This is a DUF1559 domain-containing protein from the Terrabacteria group, the target: MTLGCPTSYHPRIVPAAWEVKTAFQPFEHGAMIWSDHIGWYPQPVIYVLYADSTYERLEDTYDPEVDPVSGGETPPEGLTEPILGFGKVWREQPGIRDRLGWGTTDESPGVGRFQLFWGGQMLWISQTNQTYVFTPTRADVFQVPFAEE
This is a 93-residue minibinder, the starting design: GFEEFLKEFRENLEDFLKEFRKELEKKGNKMSFNEIYNRMQEFFSKELRKLYDRGGSAEDFDRLIKLMGKIFTEFMKQYKKGNIDYEELIDLV

Here is the predicted structure of the unmutated complex.
């Protein structure tokens, strides 16, 4: 990740930053981030982050009344099957399981800050202390505060 | 002031929704959530920039952002039902 943050915005003038609840799960070949809302859209969303810096943004449609907690599989030694909303996305969305592989740990809860900028959005999450910058096609990652090098 | 901005926003929203409707219809009325979010974000960000350039107050931004959220929320509700009333969305303004 380079100094890819757009210079065309002012954090104090971008009036749309939100504190969010988050979950994070690393995978063999990427990660997933859950946010309880993403800016002016007040519903939970799951980001799927791939190793090539592309991503998916999906609604979390997990419903405990109708969806199983897990797919009931036995992961390889040292790996884990994602559960709940991450599990549903992983099992049901075409290609995601194959691209990500298995989880490398369980998901972890946390907090974050979701913020608009002129060409996309930024999401900082507490679990990694990293800022994820989303354009329409890419998710670039900055180490905060080390992203200011 | 802000009331004048809202009249322009409503007109711009109408134009945006007409183009968006055409895009959606070309795709068989199915777009991924990411596609929808990015198109809405593109429009909303341009409007936020316009308000900024006109010296909008913090209160004005708060009001516009809440309105944008209401519009997007209603759009997604109707989209999921398979029947979008674009005039109803414009009338939220």
């Amino acid at each position: 990740m380079t100094l890819g943050c757009p210079t065309s915005y002012h954090p104090r003038i971008v009036p749309a930053a939100w504190e969010v609840k988050t979950a994070f799960q690393p995978f063999e070949h990427g990660a997933m981030i859950w946010s309880d809302h993403i800016g002016w859209y007040p519903q939970p969303v799951i980001y799927v982050l791939y190793a090539d810096s592309t991503y998916e943004r999906l609604e979390d449609t997990y419903d405990p009344e109708v969806d199983p907690v897990s797919g009931g599989e036995t992961p390889p030694e040292g790996l884990t099957e994602p559960i709940l909303g991450f599990g549903k996305v992983w099992r049901e969305q075409p290609g995601i399981r194959d691209r990500l592989g298995w989880g490398t740990t369980d998901e972890s809860p946390g907090v974050g800050r979701f913020q608009l900028f002129w060409g996309g959005q930024m999401l900082w999450i507490s679990q990694t202390n990293q800022t994820y910058v989303f354009t329409p096609t890419r998710a670039d990652v900055f180490q905060v505060p080390f992203a200011e090098e | 002031g802000f009331e004048e901005f809202l009249k322009e926003f409503r007109e711009n929203l109408e134009d945006f929704l007409k183009e968006f409707r055409k895009e959606l219809e070309k795709k068989g009325n199915k777009m991924s959530f990411n596609e929808i979010y990015n198109r809405m974000q593109e429009f909303f960000s341009k409007e936020l920039r316009k308000l900024y350039d006109r010296g909008g107050s913090a209160e004005d931004f708060d009001r516009l952002i809440k309105l944008m959220g209401k519009i997007f929320t209603e759009f997604m509700k109707q989209y999921k039902k398979g029947n979008i009333d674009y005039e109803e969305l414009i009338d939220l303004v």

Where does the binder sit? The target offers strands and loops rich in aromatic residues: W18, W40, Y41 and W118, with R57 and E59 adding charge. The binder covers them with helices 2 and 3. From helix 2, F33 packs against Y41, V45, R57, L58 and E59, while Y37 lies over I38, W40 and R57. From helix 3, F72 packs on W40 and Y41, and K80 forms a salt bridge with E59. The structures are predictions, and every verdict on binding is likewise computed, from how a structure prediction model rates the interface; nothing here is measured.

What happens with I65F + G69S, both on the binder's helix 3? I65 packs on the target's A16 and W18, while G69 scarcely meets W40. The modelled interface improves, and both substitutions carry forward. F65 keeps its old contacts and adds W40; S69 packs on W40 and hydrogen-bonds to its backbone. The likely reason is more aromatic surface plus a new polar contact, though the trial doesn't separate the two.

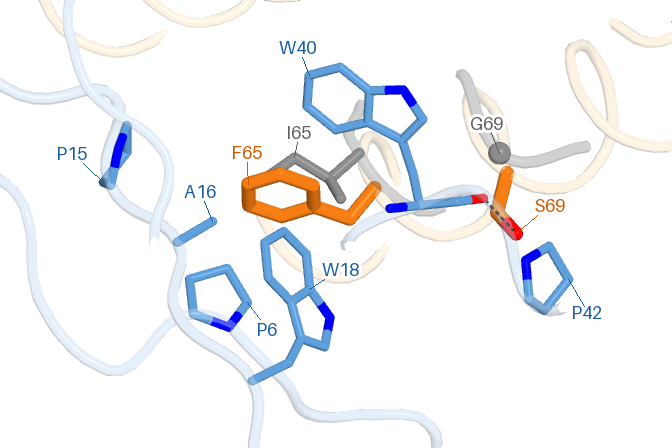
I65F and G69S near the target's P6, P15, A16, W18, W40 and P42, with old side chains gray, new ones orange and target residues blue. Dashes in these pictures mark polar contacts in a single prediction; only those that persist from model to model count as bonds in the text.

On helix 2, what does N34Q + Q41D do? N34 packs on and hydrogen-bonds to the target's Y55 and R57. Q41 packs on W40 and Q121, and hydrogen-bonds to Q121 and the backbone of G120. Predicted binding is about unchanged, so the incumbent stays. Q34 keeps its contacts and adds a hydrogen bond to the backbone of P136; D41 keeps W40 and the Q121 hydrogen bond but loses G120. Perhaps the gain and loss cancel.

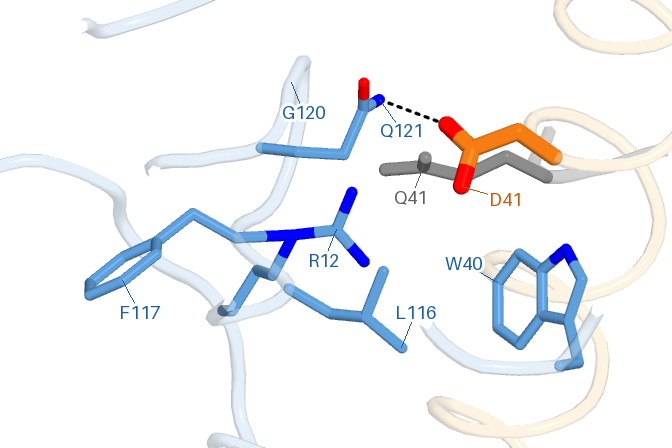
Q41D near the target's R12, W40, L116, F117, G120 and Q121.

Now a single substitution in helix 2: how does S45M fare, when S45 only grazes the target's V14 and W40? It is predicted to improve binding, and M45 joins the incumbent. The new side chain packs on W40, L116 and W118. With nothing else changed, the credit belongs to this position; a longer, hydrophobic side chain probably suits these hydrophobic neighbors better than a small polar one.

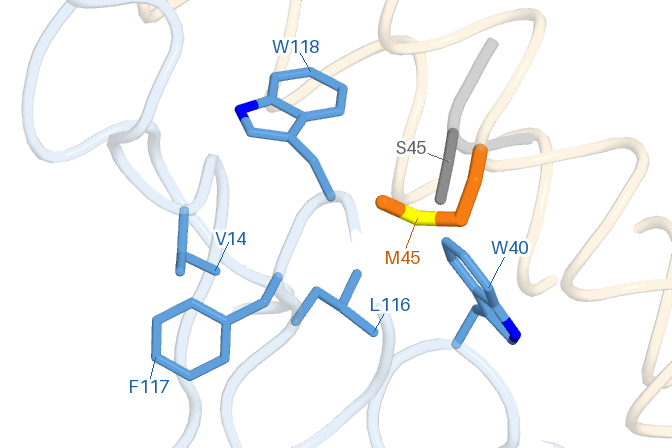
S45M near the target's V14, W40, L116, F117 and W118.

What if helix 3 takes S69L + M76L? S69 packs on the target's W40 and hydrogen-bonds to its backbone; M76 packs on Y41. The modelled interface deteriorates sharply, and neither substitution is kept. L69 packs on W40 and P42 but can't replace the hydrogen bond, while L76 still packs on Y41. Elsewhere, Y37 loses its hydrogen bond to the backbone of I38, and M45 loses W40. Losing serine's polar group may contribute, but the pair isn't separated.

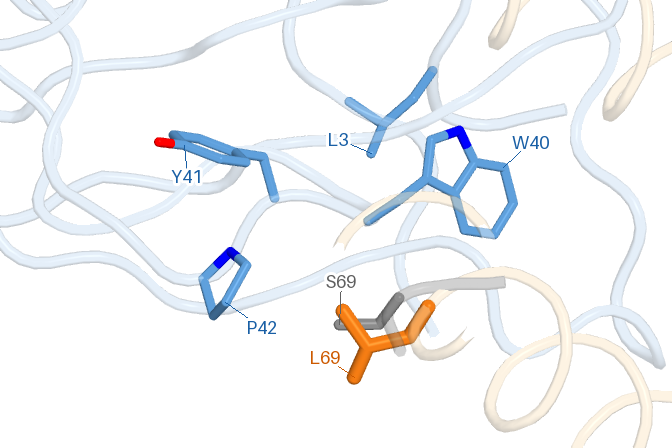
S69L near the target's L3, W40, Y41 and P42.

Consider M45S + Y52K + D62E. M45 packs on the target's W40, L116 and W118; Y52, also on helix 2, packs on P11 and W118; D62, on helix 3, hardly meets C5. Does the trio help? It is predicted to impair binding, so the incumbent stands. S45 and K52 are left with only marginal contacts, as is E62, even though Q41 gains hydrogen bonds to Q121 and the backbone of G120. Lost hydrophobic packing at 45 and 52 is the likeliest cause, with the shares unknown.

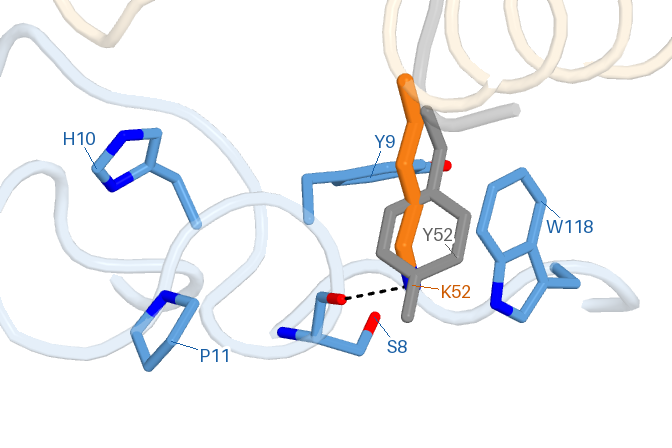
Y52K near the target's S8, Y9, H10, P11 and W118.

Can helix 2 accept F33Y + Y37W + R49Q? F33 packs on the target's Y41, V45, R57, L58 and E59. Y37 packs on I38, R57 and Q121 and hydrogen-bonds to the backbone of I38; R49 packs on W118. The modelled interface deteriorates badly, and the incumbent remains. Y33 loses L58. W37 gains W40 and F114 but loses Q121 and its hydrogen bond, while nearby N38 loses R57 and P136. Q49 still packs on W118. The larger W37 may disturb its surroundings, but no single substitution can be blamed.

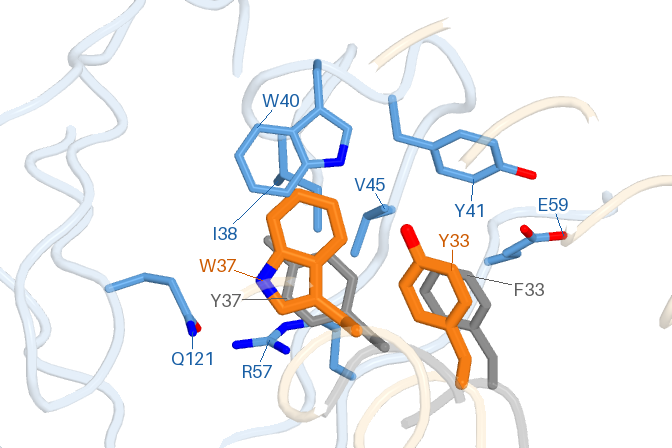
F33Y and Y37W near the target's I38, W40, Y41, V45, R57, E59 and Q121.

How much do charges on helix 3 matter? Take F61K + K80M: F61 just grazes the target's Y9, and K80 forms the salt bridge with E59. The prediction barely moves, and the incumbent stays. K61 makes no steady contact, and M80 only brushes E59. The salt bridge may contribute little here, although two opposing effects could also cancel.

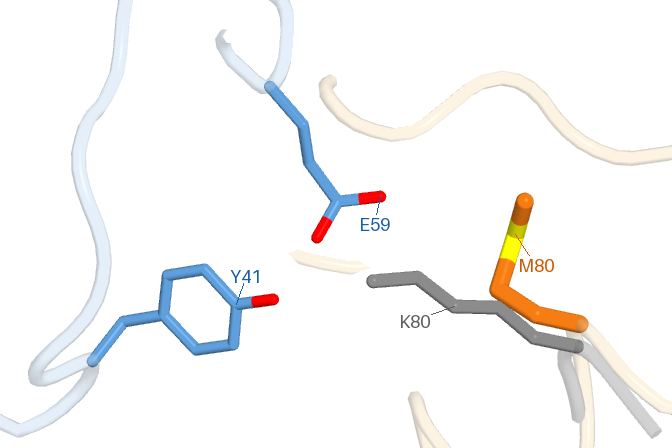
K80M near the target's Y41 and E59.

What does Y37F + M76L do? Y37 packs on the target's I38, R57 and Q121 and hydrogen-bonds to the backbone of I38; M76 packs on Y41. Predicted binding holds about level, so the incumbent is kept. F37 loses the hydrogen bond and Q121 but gains W40, and L76 keeps Y41. M45 and L48 lose their packing on W40, and Q41 loses Q121. The aromatic ring at 37 may matter more than its hydroxyl. Since M76L appears here without a large loss, suspicion in the earlier S69L + M76L trial shifts toward S69L.

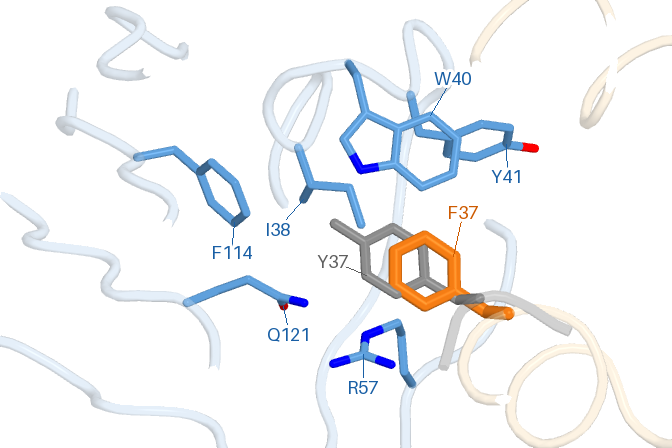
Y37F near the target's I38, W40, Y41, R57, F114 and Q121.

Next comes Q41S + F44L + M76L. Q41 packs on the target's W40 and Q121, F44 on W40, and M76 on Y41. Where does this lead? To a better modelled interface, with all three substitutions carried forward. S41 hydrogen-bonds to Q121, L44 still packs on W40, and L76 on Y41. Y37 gains W40 and a hydrogen bond to Q121 but loses the one to the backbone of I38; M45 and L48 lose W40. Smaller side chains at 41 and 44 may ease crowding near W40, but the trial doesn't divide the credit.

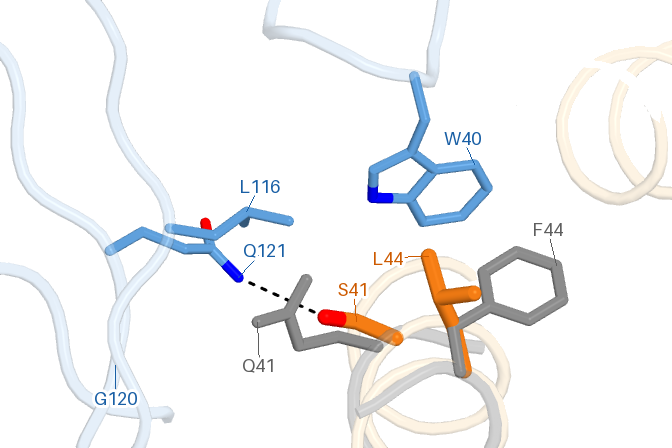
Q41S and F44L near the target's W40, L116, G120 and Q121.

How does helix 2 respond to Y37P + L44P? Y37 packs on the target's I38, W40, R57 and Q121, with a hydrogen bond to Q121; L44 packs on W40. Binding is predicted to be greatly impaired, and the incumbent stays. The model can't place either proline reliably, so there are no new contacts to interpret. Proline is a poor fit within a helix, which probably explains the damage.

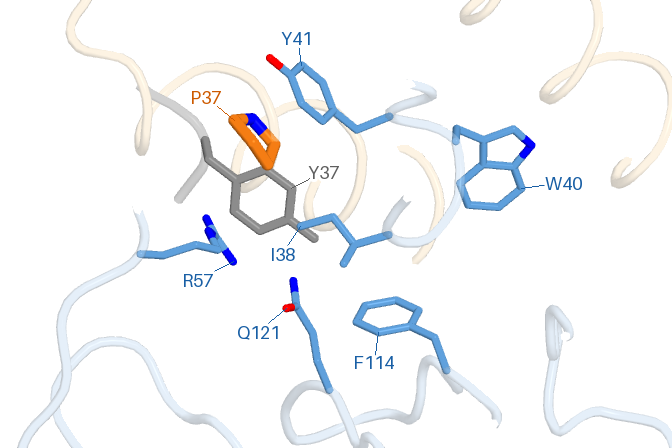
Y37P near the target's I38, W40, Y41, R57, F114 and Q121.

Would F33Y + N34S + L48M suit the same helix? F33 packs on the target's Y41, V45, R57, L58 and E59; N34 packs on and hydrogen-bonds to R57; L48 packs on W118. The modelled interface becomes much worse, and none of the three is kept. Y33 loses V45, S34 retains R57, and M48 gives up W118 for slight contact with A16 and L116. Hydrogen bonds from Y37 and S41 to Q121 also vanish. Tyrosine's added polar group may sit poorly among hydrophobic neighbors, but the blame remains shared.

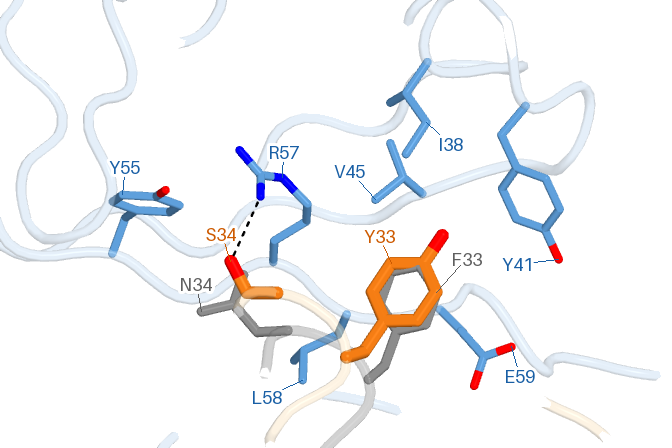
F33Y and N34S near the target's I38, Y41, V45, Y55, R57, L58 and E59.

What follows from L44W + F65L, one on each helix? L44 packs on the target's W40, and F65 on A16, W18, W40 and L116. The pair is predicted to impair binding, leaving the incumbent in place. W44 still packs on W40, but L65 keeps only A16 and W18. M68 loses W40, and Y37 and S41 lose their hydrogen bonds to Q121. Reduced aromatic surface at 65 is a plausible cause, with W44's bulk another suspect.

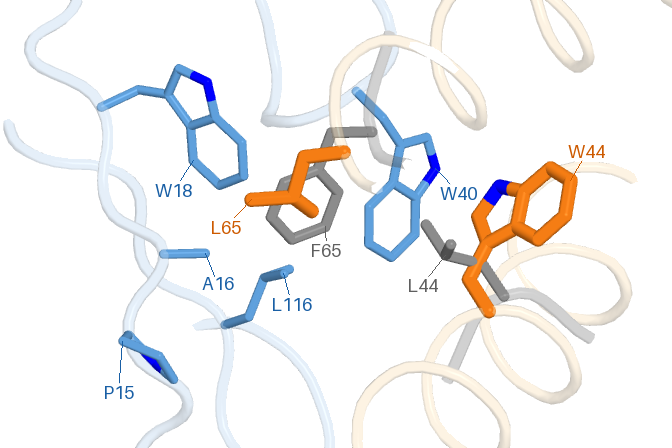
F65L and L44W near the target's P15, A16, W18, W40 and L116.

If tyrosine at 33 is in doubt, what about a larger ring? F33W + F61I replaces F33, with its packing on the target's Y41, V45, R57, L58 and E59, and F61, which only grazes P15. The modelled interface deteriorates severely; the incumbent holds. W33 gains I38 but loses L58, and I61 merely brushes I13. Hydrogen bonds from Y37 and S41 to Q121 are lost. Because F61 contributes so little contact, the bulk of W33 is the likelier problem, though not a proven one.

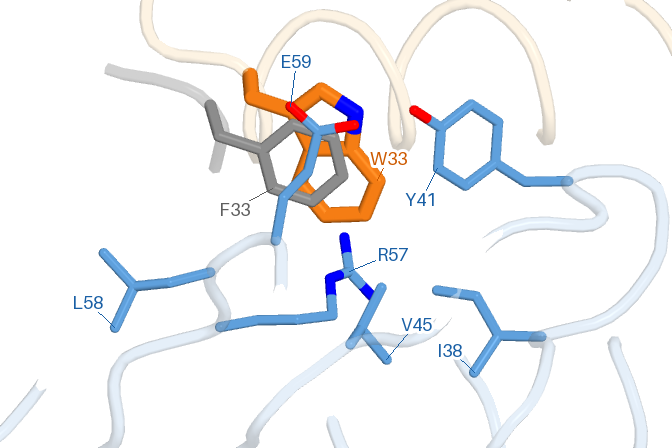
F33W near the target's I38, Y41, V45, R57, L58 and E59.

Alone on helix 2, what does L48Y change? L48 packs on the target's W118. Predicted binding stays about the same, so the incumbent does too. Y48 keeps W118 and adds V14 and P15, yet Y52 loses W118 and Y37 loses its hydrogen bond to Q121. The larger aromatic side chain gains surface, perhaps offset by these losses.

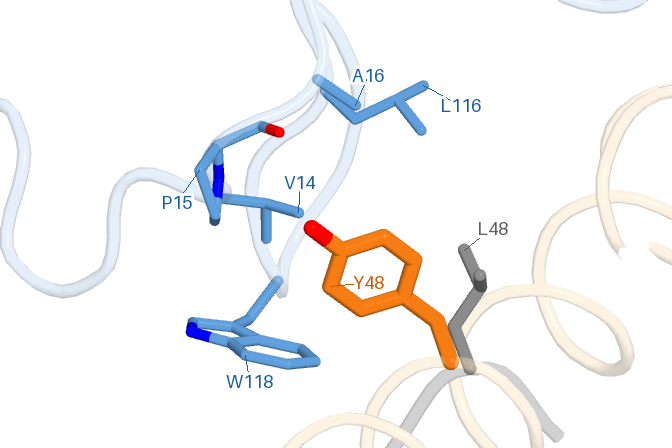
L48Y near the target's V14, P15, A16, L116 and W118.

And M45K + R49K, where both original side chains pack on the target's W118? The modelled interface deteriorates, and the incumbent is unchanged. K45 still packs on W118 and hydrogen-bonds to its backbone; K49 packs there as well. However, L48 loses W118, and Y37 and S41 lose their hydrogen bonds to Q121. A charge at 45 may suit this hydrophobic patch poorly, but R49K could share the blame.

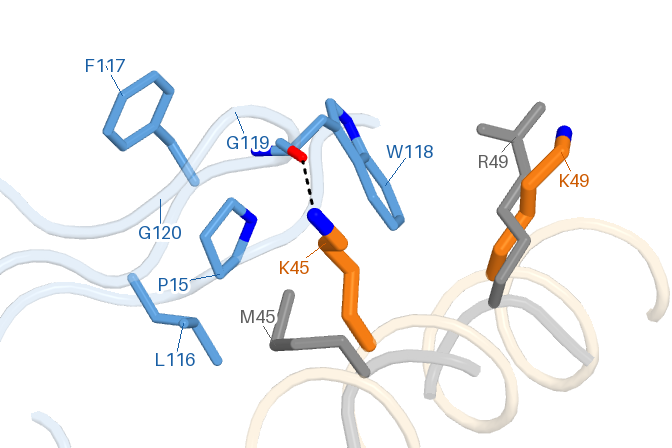
M45K and R49K near the target's P15, L116, F117, W118, G119 and G120.

Which design finishes best? The one carrying I65F, G69S, S45M, Q41S, F44L and M76L, whose modelled interface is far better than the start's: GFEEFLKEFRENLEDFLKEFRKELEKKGNKMSFNEIYNRMSEFLMKELRKLYDRGGSAEDFDRLFKLMSKIFTEFLKQYKKGNIDYEELIDLV

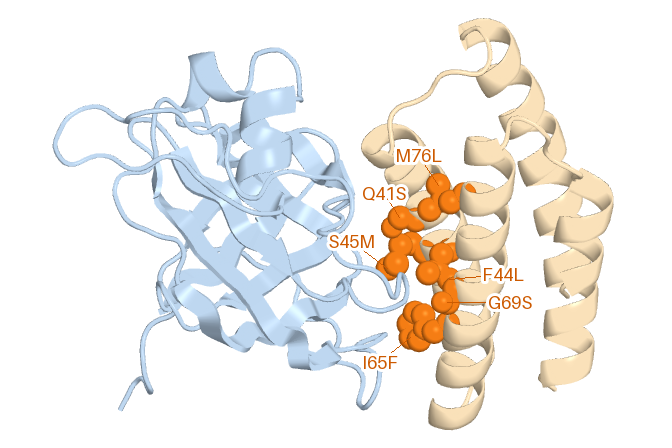
The whole final complex, with the target pale blue, the binder pale orange and the side chains that differ from the start shown as orange spheres.

So what does this target want from a binder? The predictions favor two helices that cover its aromatic surface. At 33, keep phenylalanine: tyrosine and tryptophan appear only in trials that fare far worse, though never alone. At 37, an aromatic residue makes broad contact; phenylalanine is tolerated, tryptophan is suspect, and proline should be avoided. At 45, methionine has the clearest support, because S45M is tested alone. Position 44 favors leucine, and 48 accepts leucine or tyrosine.

On helix 3, phenylalanine at 65 suits the surface around W18 and W40, while a small polar serine at 69 can reach the backbone of W40. Leucine serves at 76. The salt bridge from K80 looks dispensable, with some doubt because its loss is tested alongside F61K. Above all, avoid prolines within helix 2, and be wary of trading hydrophobic contact near W118 for charge or small polar groups.